Student: What chemical problem does this site on RsfS, the ribosomal silencing factor from Halobacteroidaceae, pose for a nanobody?

Tutor: It mixes exposed aromatic and aliphatic side chains with acidic, basic and hydroxyl groups. A binder has to cover the greasy parts without burying polar groups unpaired. All the structures and outcomes here come from computer prediction, and none from measurement.

Student: The target sequence is: MELGDVETNKLAKKIASAAAKKAEDLLVLDMREITTLADYFIICSGSSTPHVRAILNAIGDDLEEEVRPVRKEGTDNNRWIVLDYADVIVHIFHQEEREHYNLEKLWGDAKEVSWQDL

The starting nanobody is: EVQLVESGGGLVQPGGSLRLSCAASGVTFGNYIMGWFRQAPGKGREFVATHKYIEGKDRTNYADSVKGRFTISRDNAGNSVYLQMNSLRAEDTAVYYCLFVEISTERAIPKPPYWGQGTQVTVSS

Predicted starting complex, target first:
Amino acid sequence: MELGDVETNKLAKKIASAAAKKAEDLLVLDMREITTLADYFIICSGSSTPHVRAILNAIGDDLEEEVRPVRKEGTDNNRWIVLDYADVIVHIFHQEEREHYNLEKLWGDAKEVSWQDL
Amino acid sequence: EVQLVESGGGLVQPGGSLRLSCAASGVTFGNYIMGWFRQAPGKGREFVATHKYIEGKDRTNYADSVKGRFTISRDNAGNSVYLQMNSLRAEDTAVYYCLFVEISTERAIPKPPYWGQGTQVTVSS
């Protein structure tokens, strides 16, 4: 739906912009050819568990007045946090977790997009 | 409950072939990713190949280092994934781990991976 696409692109851009304030290795994947259940994955890294938490908080602080995630996972140890914003799914990795498992390669067949152009 | 059992590893000469199998049990097969990572001594786990089954569609992805030599496939009748490894090189020597990632059918949220125990592949003269 074209109007829904515009709203989702704005959401993805706002989340990516918030994450980019603190995150490393930010990547936005277009998931629409892979699944109907999400439009974008946003993947990013922190160099320590406090850094991962800071990224989480930066996203929350910027988005809190407009939208909240429908669920969060992984906040117990802050090594792989998932934020479910419905059409946009955010993955915040500790860099060791991201490098060790290379889990972004699991989605490597998705098209990478420039979040600034959304 | 989820269990992944790798098999098919062994010793092989350079240029040879092996076929790895990963049998999954304790899973409900909706949307998922299965695949292979490997770990050489003193290194982290390295992506090799994935097979995704999402909304009835099959997709595969390969690391550049194995593309054209390795083929991942799924058993139509069972809960297994295979890795056909051709033209093996010494640098392919590693423990190969199967992984399974469940993806929610209600939402596109991957769950943390389940890992197998690994199977050794040794490519040596």

Numbering runs sequentially along each chain, without an antibody scheme. Every swap is in the binder, and each trial is compared with the parent, the best design so far. What does glycine in place of Glu55 do?

Tutor: It is predicted to diminish binding. In CDR2, Glu55 lies against the target's Thr35 and Thr36, hydrogen bonding to both, including the Thr36 backbone. Glycine makes no lasting contact, and the binder's Ile54 also leaves Thr35. A carboxylate probably suits this loop because it accepts hydrogen bonds from hydroxyls and amides. The parent stays.

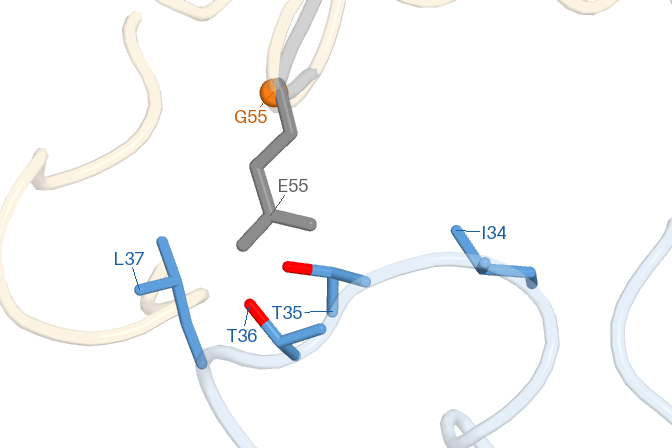
Glycine in place of Glu55 near the target's Thr35 and Thr36, with the old side chain gray, the new residue orange and target residues blue. The close-ups each come from a single predicted structure, whose polar contacts are dashed; some don't hold up in repeat predictions, and the text doesn't count them.

Student: What about alanine in place of Arg59 in CDR2, with serine in place of Leu99 in CDR3?

Tutor: The pair is predicted to diminish binding, so it is dropped. Arg59 rests on the target's Ile34, whereas alanine only grazes its Asp109. Leu99 touches the target's Leu106, and serine has no stable partner. The binder's Lys52 also loses its hydrogen bond to that leucine's backbone. Reduced nonpolar contact may be responsible, but neither swap can be singled out.

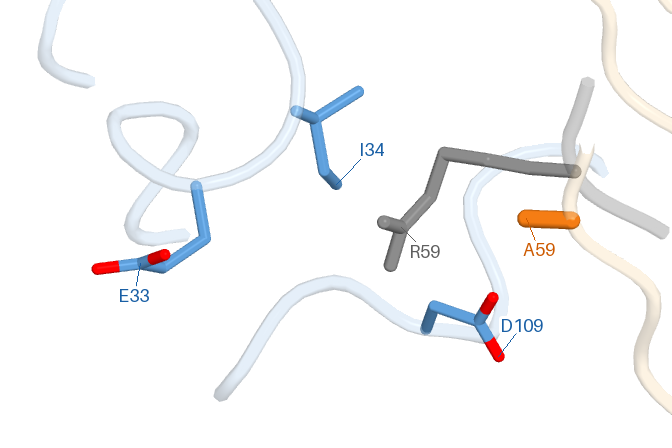
Alanine in place of Arg59, with the target's Glu33, Ile34 and Asp109.

Student: And aspartate in place of Ile54, with leucine in place of Pro110?

Tutor: These are predicted to diminish binding sharply, and the parent stands. In the parent, Ile54 of CDR2 meets the target's Thr35, and Pro110 of CDR3 sits against its Trp80 and His91. The variant cannot be placed reliably on the target, so there are no new contacts to interpret.

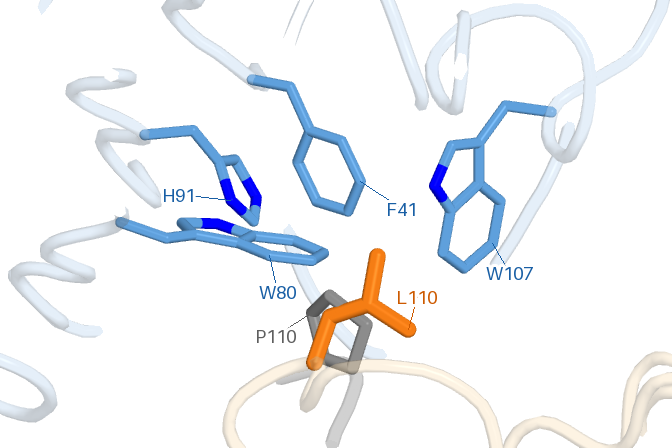
Leucine in place of Pro110, with the target's Phe41, Trp80, His91 and Trp107.

Student: How does leucine in place of Lys52 fare, alongside valine in place of Leu99?

Tutor: Predicted binding is essentially unchanged, and the parent is retained. Lys52 in CDR2 forms a salt bridge with the target's Asp109, hydrogen bonds to its Leu106 backbone and leans on its Trp107. Leucine keeps only the tryptophan contact. Val99 hardly reaches the target's Leu106, while the binder's Asn61 gains a hydrogen bond to the target's Gly108 backbone. The lysine's polar bonds seem dispensable here, perhaps because exposed charges are nearly as comfortable in water.

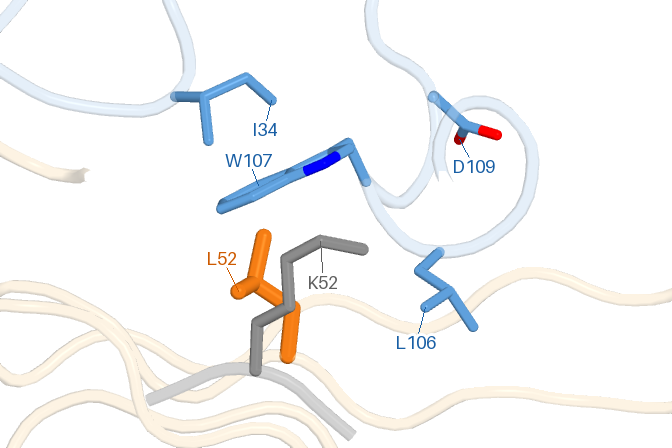
Leucine in place of Lys52, with the target's Leu106, Trp107 and Asp109.

Student: What follows from tyrosine in place of Asn31 and arginine in place of Lys111?

Tutor: Together they are predicted to boost binding, and both enter the parent. In CDR1, Asn31 only brushes the target's Leu37, but the tyrosine ring settles against it. In CDR3, Lys111 skims the target's Trp80, while arginine forms a salt bridge with its Glu73. The binder's Glu106 also pairs with the target's Arg71, and the binder's Arg107 reaches the target's Ala86 and Ile89, although Ile54 again loses its threonine contact. Either swap could contribute, through nonpolar cover or charge pairing.

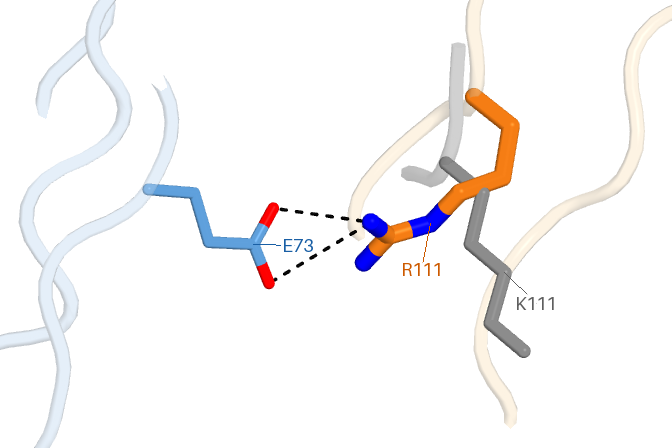
Arginine in place of Lys111, with the target's Glu73.

Student: What about valine in place of Ile103 and alanine in place of Ile109, both in CDR3?

Tutor: Trimming both is predicted to diminish binding, and neither is kept. Valine preserves the contact with the target's Trp107. Ile109, however, covers the target's Val82 and Ile89, and alanine merely grazes its Phe41. The binder's Ala108 and Pro110 find new contacts, but its Arg111 loses the salt bridge. Uncovering the aliphatic strand surface is a plausible cause, though the swaps are not separated.

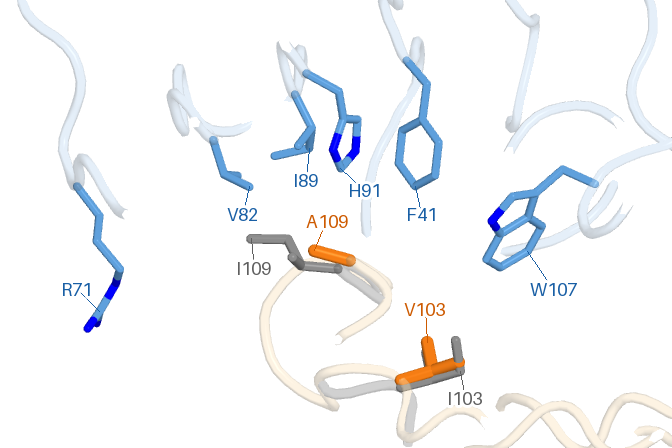
Alanine in place of Ile109 and valine in place of Ile103, with the target's Phe41, Val82, Ile89 and Trp107.

Student: And valine in place of Ile33, with proline in place of Ala108?

Tutor: The combination is predicted to diminish binding, leaving the parent as it is. Ile33 in CDR1 spans the target's Leu106 and Trp107, while valine scarcely touches the leucine. In CDR3, proline extends alanine's contact with the target's Leu37 to its Thr35, Ala38 and Ile89. The binder's Arg107 gains backbone hydrogen bonds, but its Tyr31 contact and Glu106 salt bridge disappear. Broader contact in one spot apparently fails to offset losses elsewhere.

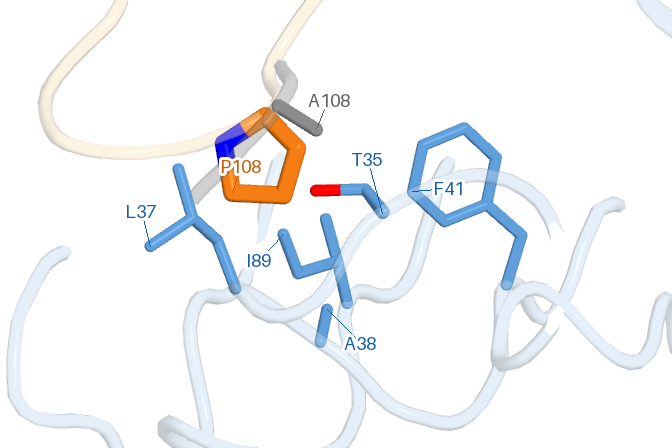
Proline in place of Ala108, with the target's Thr35, Leu37, Ala38 and Ile89.

Student: What does phenylalanine in place of Pro113 do?

Tutor: This single swap is predicted to boost binding and is carried forward. The CDR3 proline touches only the target's Tyr101, whereas phenylalanine also reaches its Trp80, Leu103 and Leu106. A large, flat ring probably fills this aromatic and aliphatic cluster better. Other contacts shift: the binder's Asn61 hydrogen bonds to the target's Lys105 backbone, and the binder's Leu99 no longer touches the target's Leu106, so that contact appears unnecessary now.

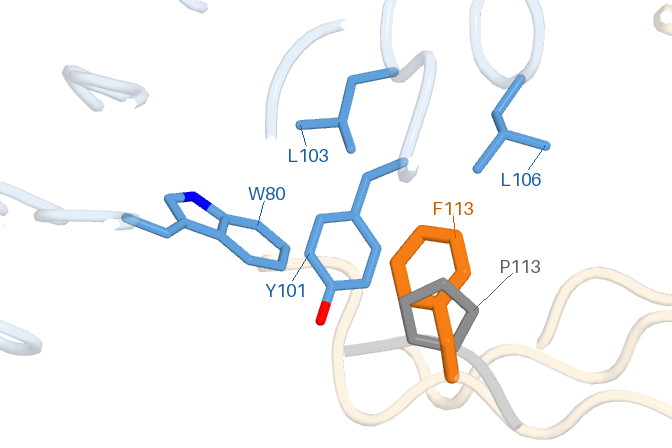
Phenylalanine in place of Pro113, with the target's Trp80, Tyr101, Leu103 and Leu106.

Student: How about leucine in place of Arg107 and aspartate in place of Ala108?

Tutor: Here the swaps are predicted to diminish binding greatly, and both are discarded. Despite lying near the target's like-charged Arg71, the binder's Arg107 forms a salt bridge with the target's Asp84 and lies along its Ala86 and Ile89. Leucine touches the target's Phe41 instead. Aspartate gives up alanine's contact with the target's Leu37 and approaches its Glu73, another acid. Both the lost pairing and the new repulsion could hurt.

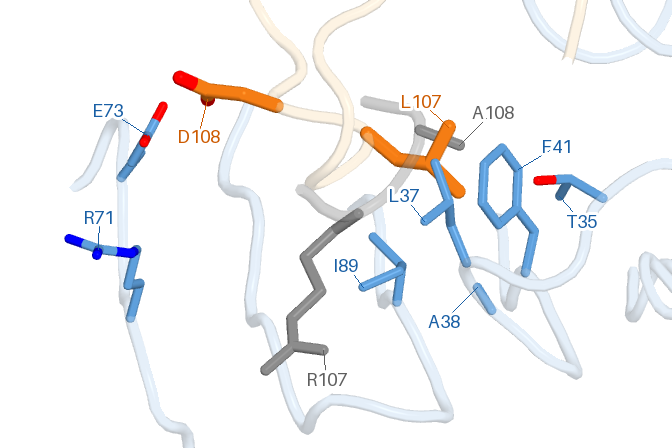
Leucine in place of Arg107 and aspartate in place of Ala108, with the target's Leu37, Phe41, Arg71 and Glu73.

Student: What does glycine in place of Glu55 do in this newer parent?

Tutor: Now it is predicted to diminish binding severely, so the glutamate stays. The hydrogen bonds to the target's Thr35 and Thr36 vanish again. Over in CDR3, the binder's Glu106 loses its salt bridge and its Arg107 loses nonpolar contacts. That suggests the glutamate helps hold the whole nanobody in position.

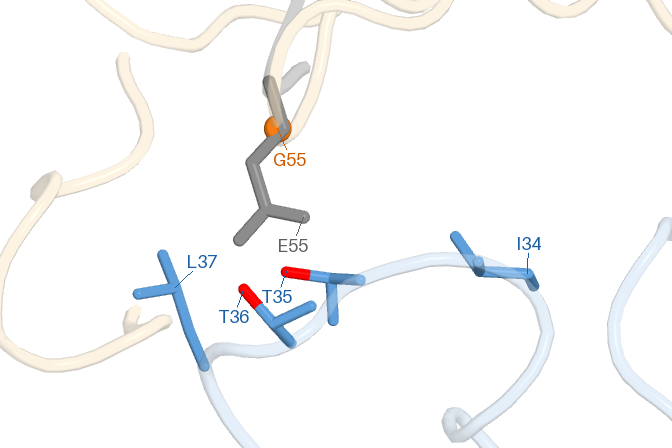
Glycine in place of Glu55, with the target's Ile34, Thr35, Thr36 and Leu37.

Student: And valine in place of Thr50, with aspartate in place of Glu106?

Tutor: The pair is predicted to boost binding and makes the new parent. Thr50 in CDR2 barely meets the target's Leu106, while valine sits against it, offering a methyl where there was a hydroxyl. The shorter aspartate keeps the salt bridge with the target's Arg71. Among other shifts, the binder's framework Trp115 reaches the target's His100, and the binder's Ile54 moves from the target's Thr35 to its Trp107. Better nonpolar matching may help, but the credit cannot be divided.

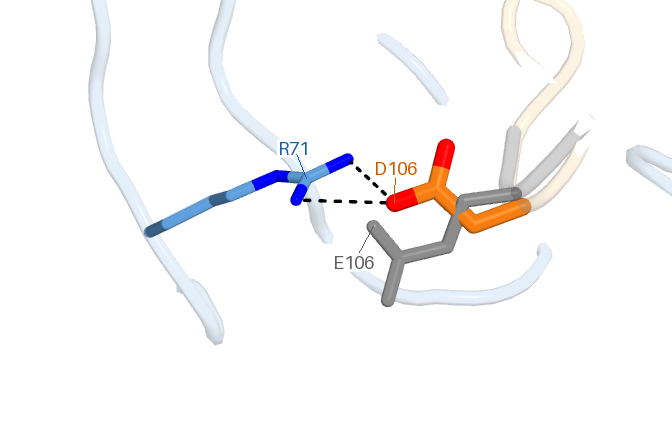
Aspartate in place of Glu106, with the target's Arg71.

Student: What about glutamine in place of Arg107 and lysine in place of Arg111?

Tutor: They are predicted to diminish binding, and the parent keeps both arginines. Glutamine hydrogen bonds to the target's Arg71 and Asp84, but lacks the salt bridge and the contacts with its Ala86 and Ile89. Lysine still pairs with the target's Glu73 and touches its Trp80, yet loses arginine's hydrogen bond to the Trp80 backbone and its contact with the target's Val82. Arginine's reach and broad guanidinium group may matter at either position.

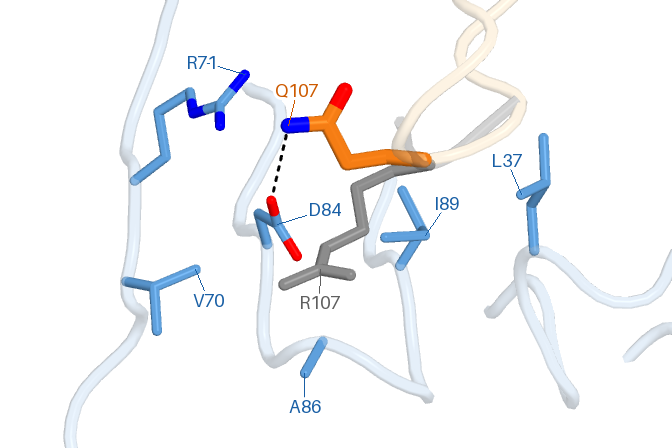
Glutamine in place of Arg107, with the target's Arg71, Asp84, Ala86 and Ile89.

Student: What does leucine in place of Pro110 do by itself?

Tutor: Alone, it is predicted to diminish binding markedly, and it is not adopted. Proline now rests on the target's Leu103, whereas leucine meets its Trp80. The binder loses the salt bridges from its Arg59 to the target's Asp109 and from its Asp106 to the target's Arg71. Proline's constrained backbone probably shapes CDR3, which could also help explain the earlier trial containing this swap.

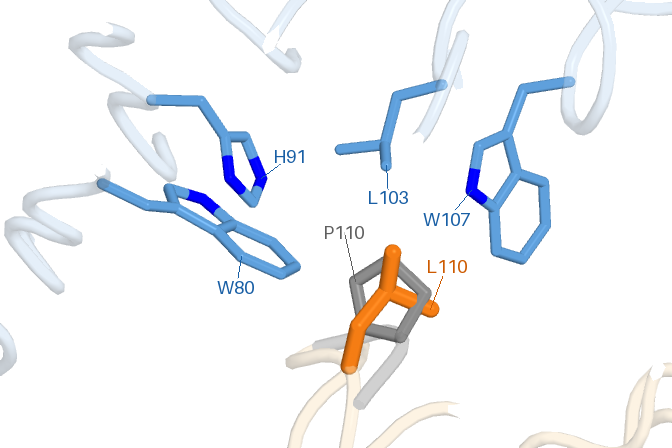
Leucine in place of Pro110, with the target's Trp80, His91, Leu103 and Trp107.

Student: And tyrosine in place of Arg107?

Tutor: This swap is predicted to diminish binding steeply, so the parent holds. Tyrosine lies against the target's Arg71 and abandons its Asp84, Ala86 and Ile89. The salt bridges of the binder's Arg59 and Asp106 go too. With this position isolated, the likely need is a long, positive side chain, which also fits the leucine and glutamine trials.

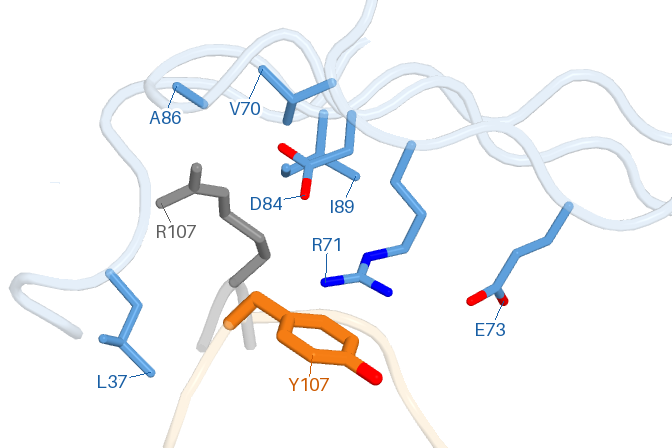
Tyrosine in place of Arg107, with the target's Arg71, Asp84, Ala86 and Ile89.

Student: How do tyrosine in place of Arg59 and methionine in place of Arg111 fare?

Tutor: The two are predicted to diminish binding heavily and are set aside. Tyrosine keeps contact with the target's Ile34 and trades a backbone hydrogen bond at its Glu33 for one at Ile34, but cannot form the salt bridge to its Asp109. Methionine retains only contact with the target's Trp80, leaving its Glu73 without this partner. Lost charge pairing is a reasonable explanation, though either swap might dominate.

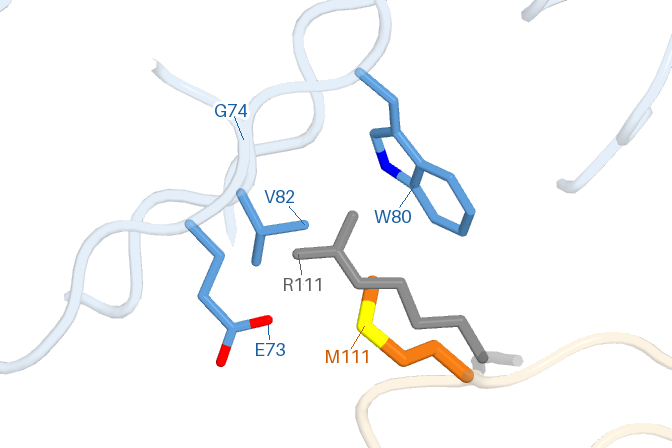
Methionine in place of Arg111, with the target's Glu73, Trp80 and Val82.

Student: Which design is best overall?

Tutor: It is the parent carrying Tyr31, Val50, Asp106, Arg111 and Phe113. It is predicted to bind far better than the start, with a confidently modelled interface.

Its sequence is: EVQLVESGGGLVQPGGSLRLSCAASGVTFGYYIMGWFRQAPGKGREFVAVHKYIEGKDRTNYADSVKGRFTISRDNAGNSVYLQMNSLRAEDTAVYYCLFVEISTDRAIPRPFYWGQGTQVTVSS

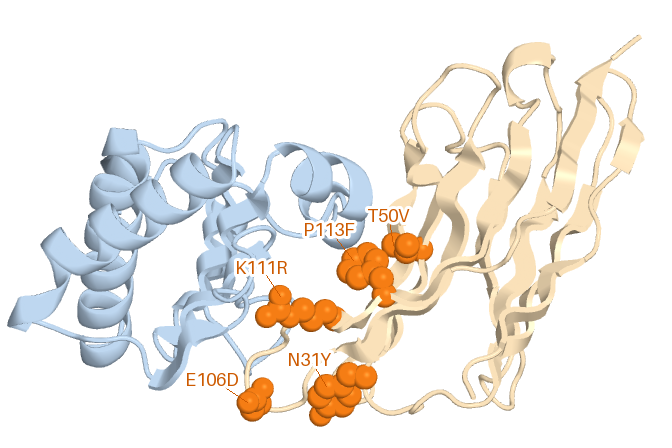
The final complex, with the target pale blue, the binder pale orange and side chains that differ from the start as orange spheres.

Student: So what does this target want from a binder?

Tutor: The predictions favor nonpolar cover around the target's Leu106 and Trp107, supplied by the binder's Ile33, Val50, Ile103 and framework Phe37 and Phe47, with an aromatic ring at binder position 113 reaching the target's Trp80 and Tyr101. They also favor specific polar partners: the binder's Glu55 for the target's Thr35 and Thr36, its Arg107 for the target's Asp84, and an acid at its position 106 for the target's Arg71. The binder's Pro110 appears to support the loop.

Paired swaps give less certain support for arginines at binder positions 59 and 111, facing the target's Asp109 and Glu73, and for the binder's Tyr31 and Ile109 on nonpolar patches. The predictions argue against stripping the side chain from Glu55, putting leucine at position 110 or neutralizing Arg107, and more tentatively against shrinking the interface isoleucines or placing an acid at binder position 108.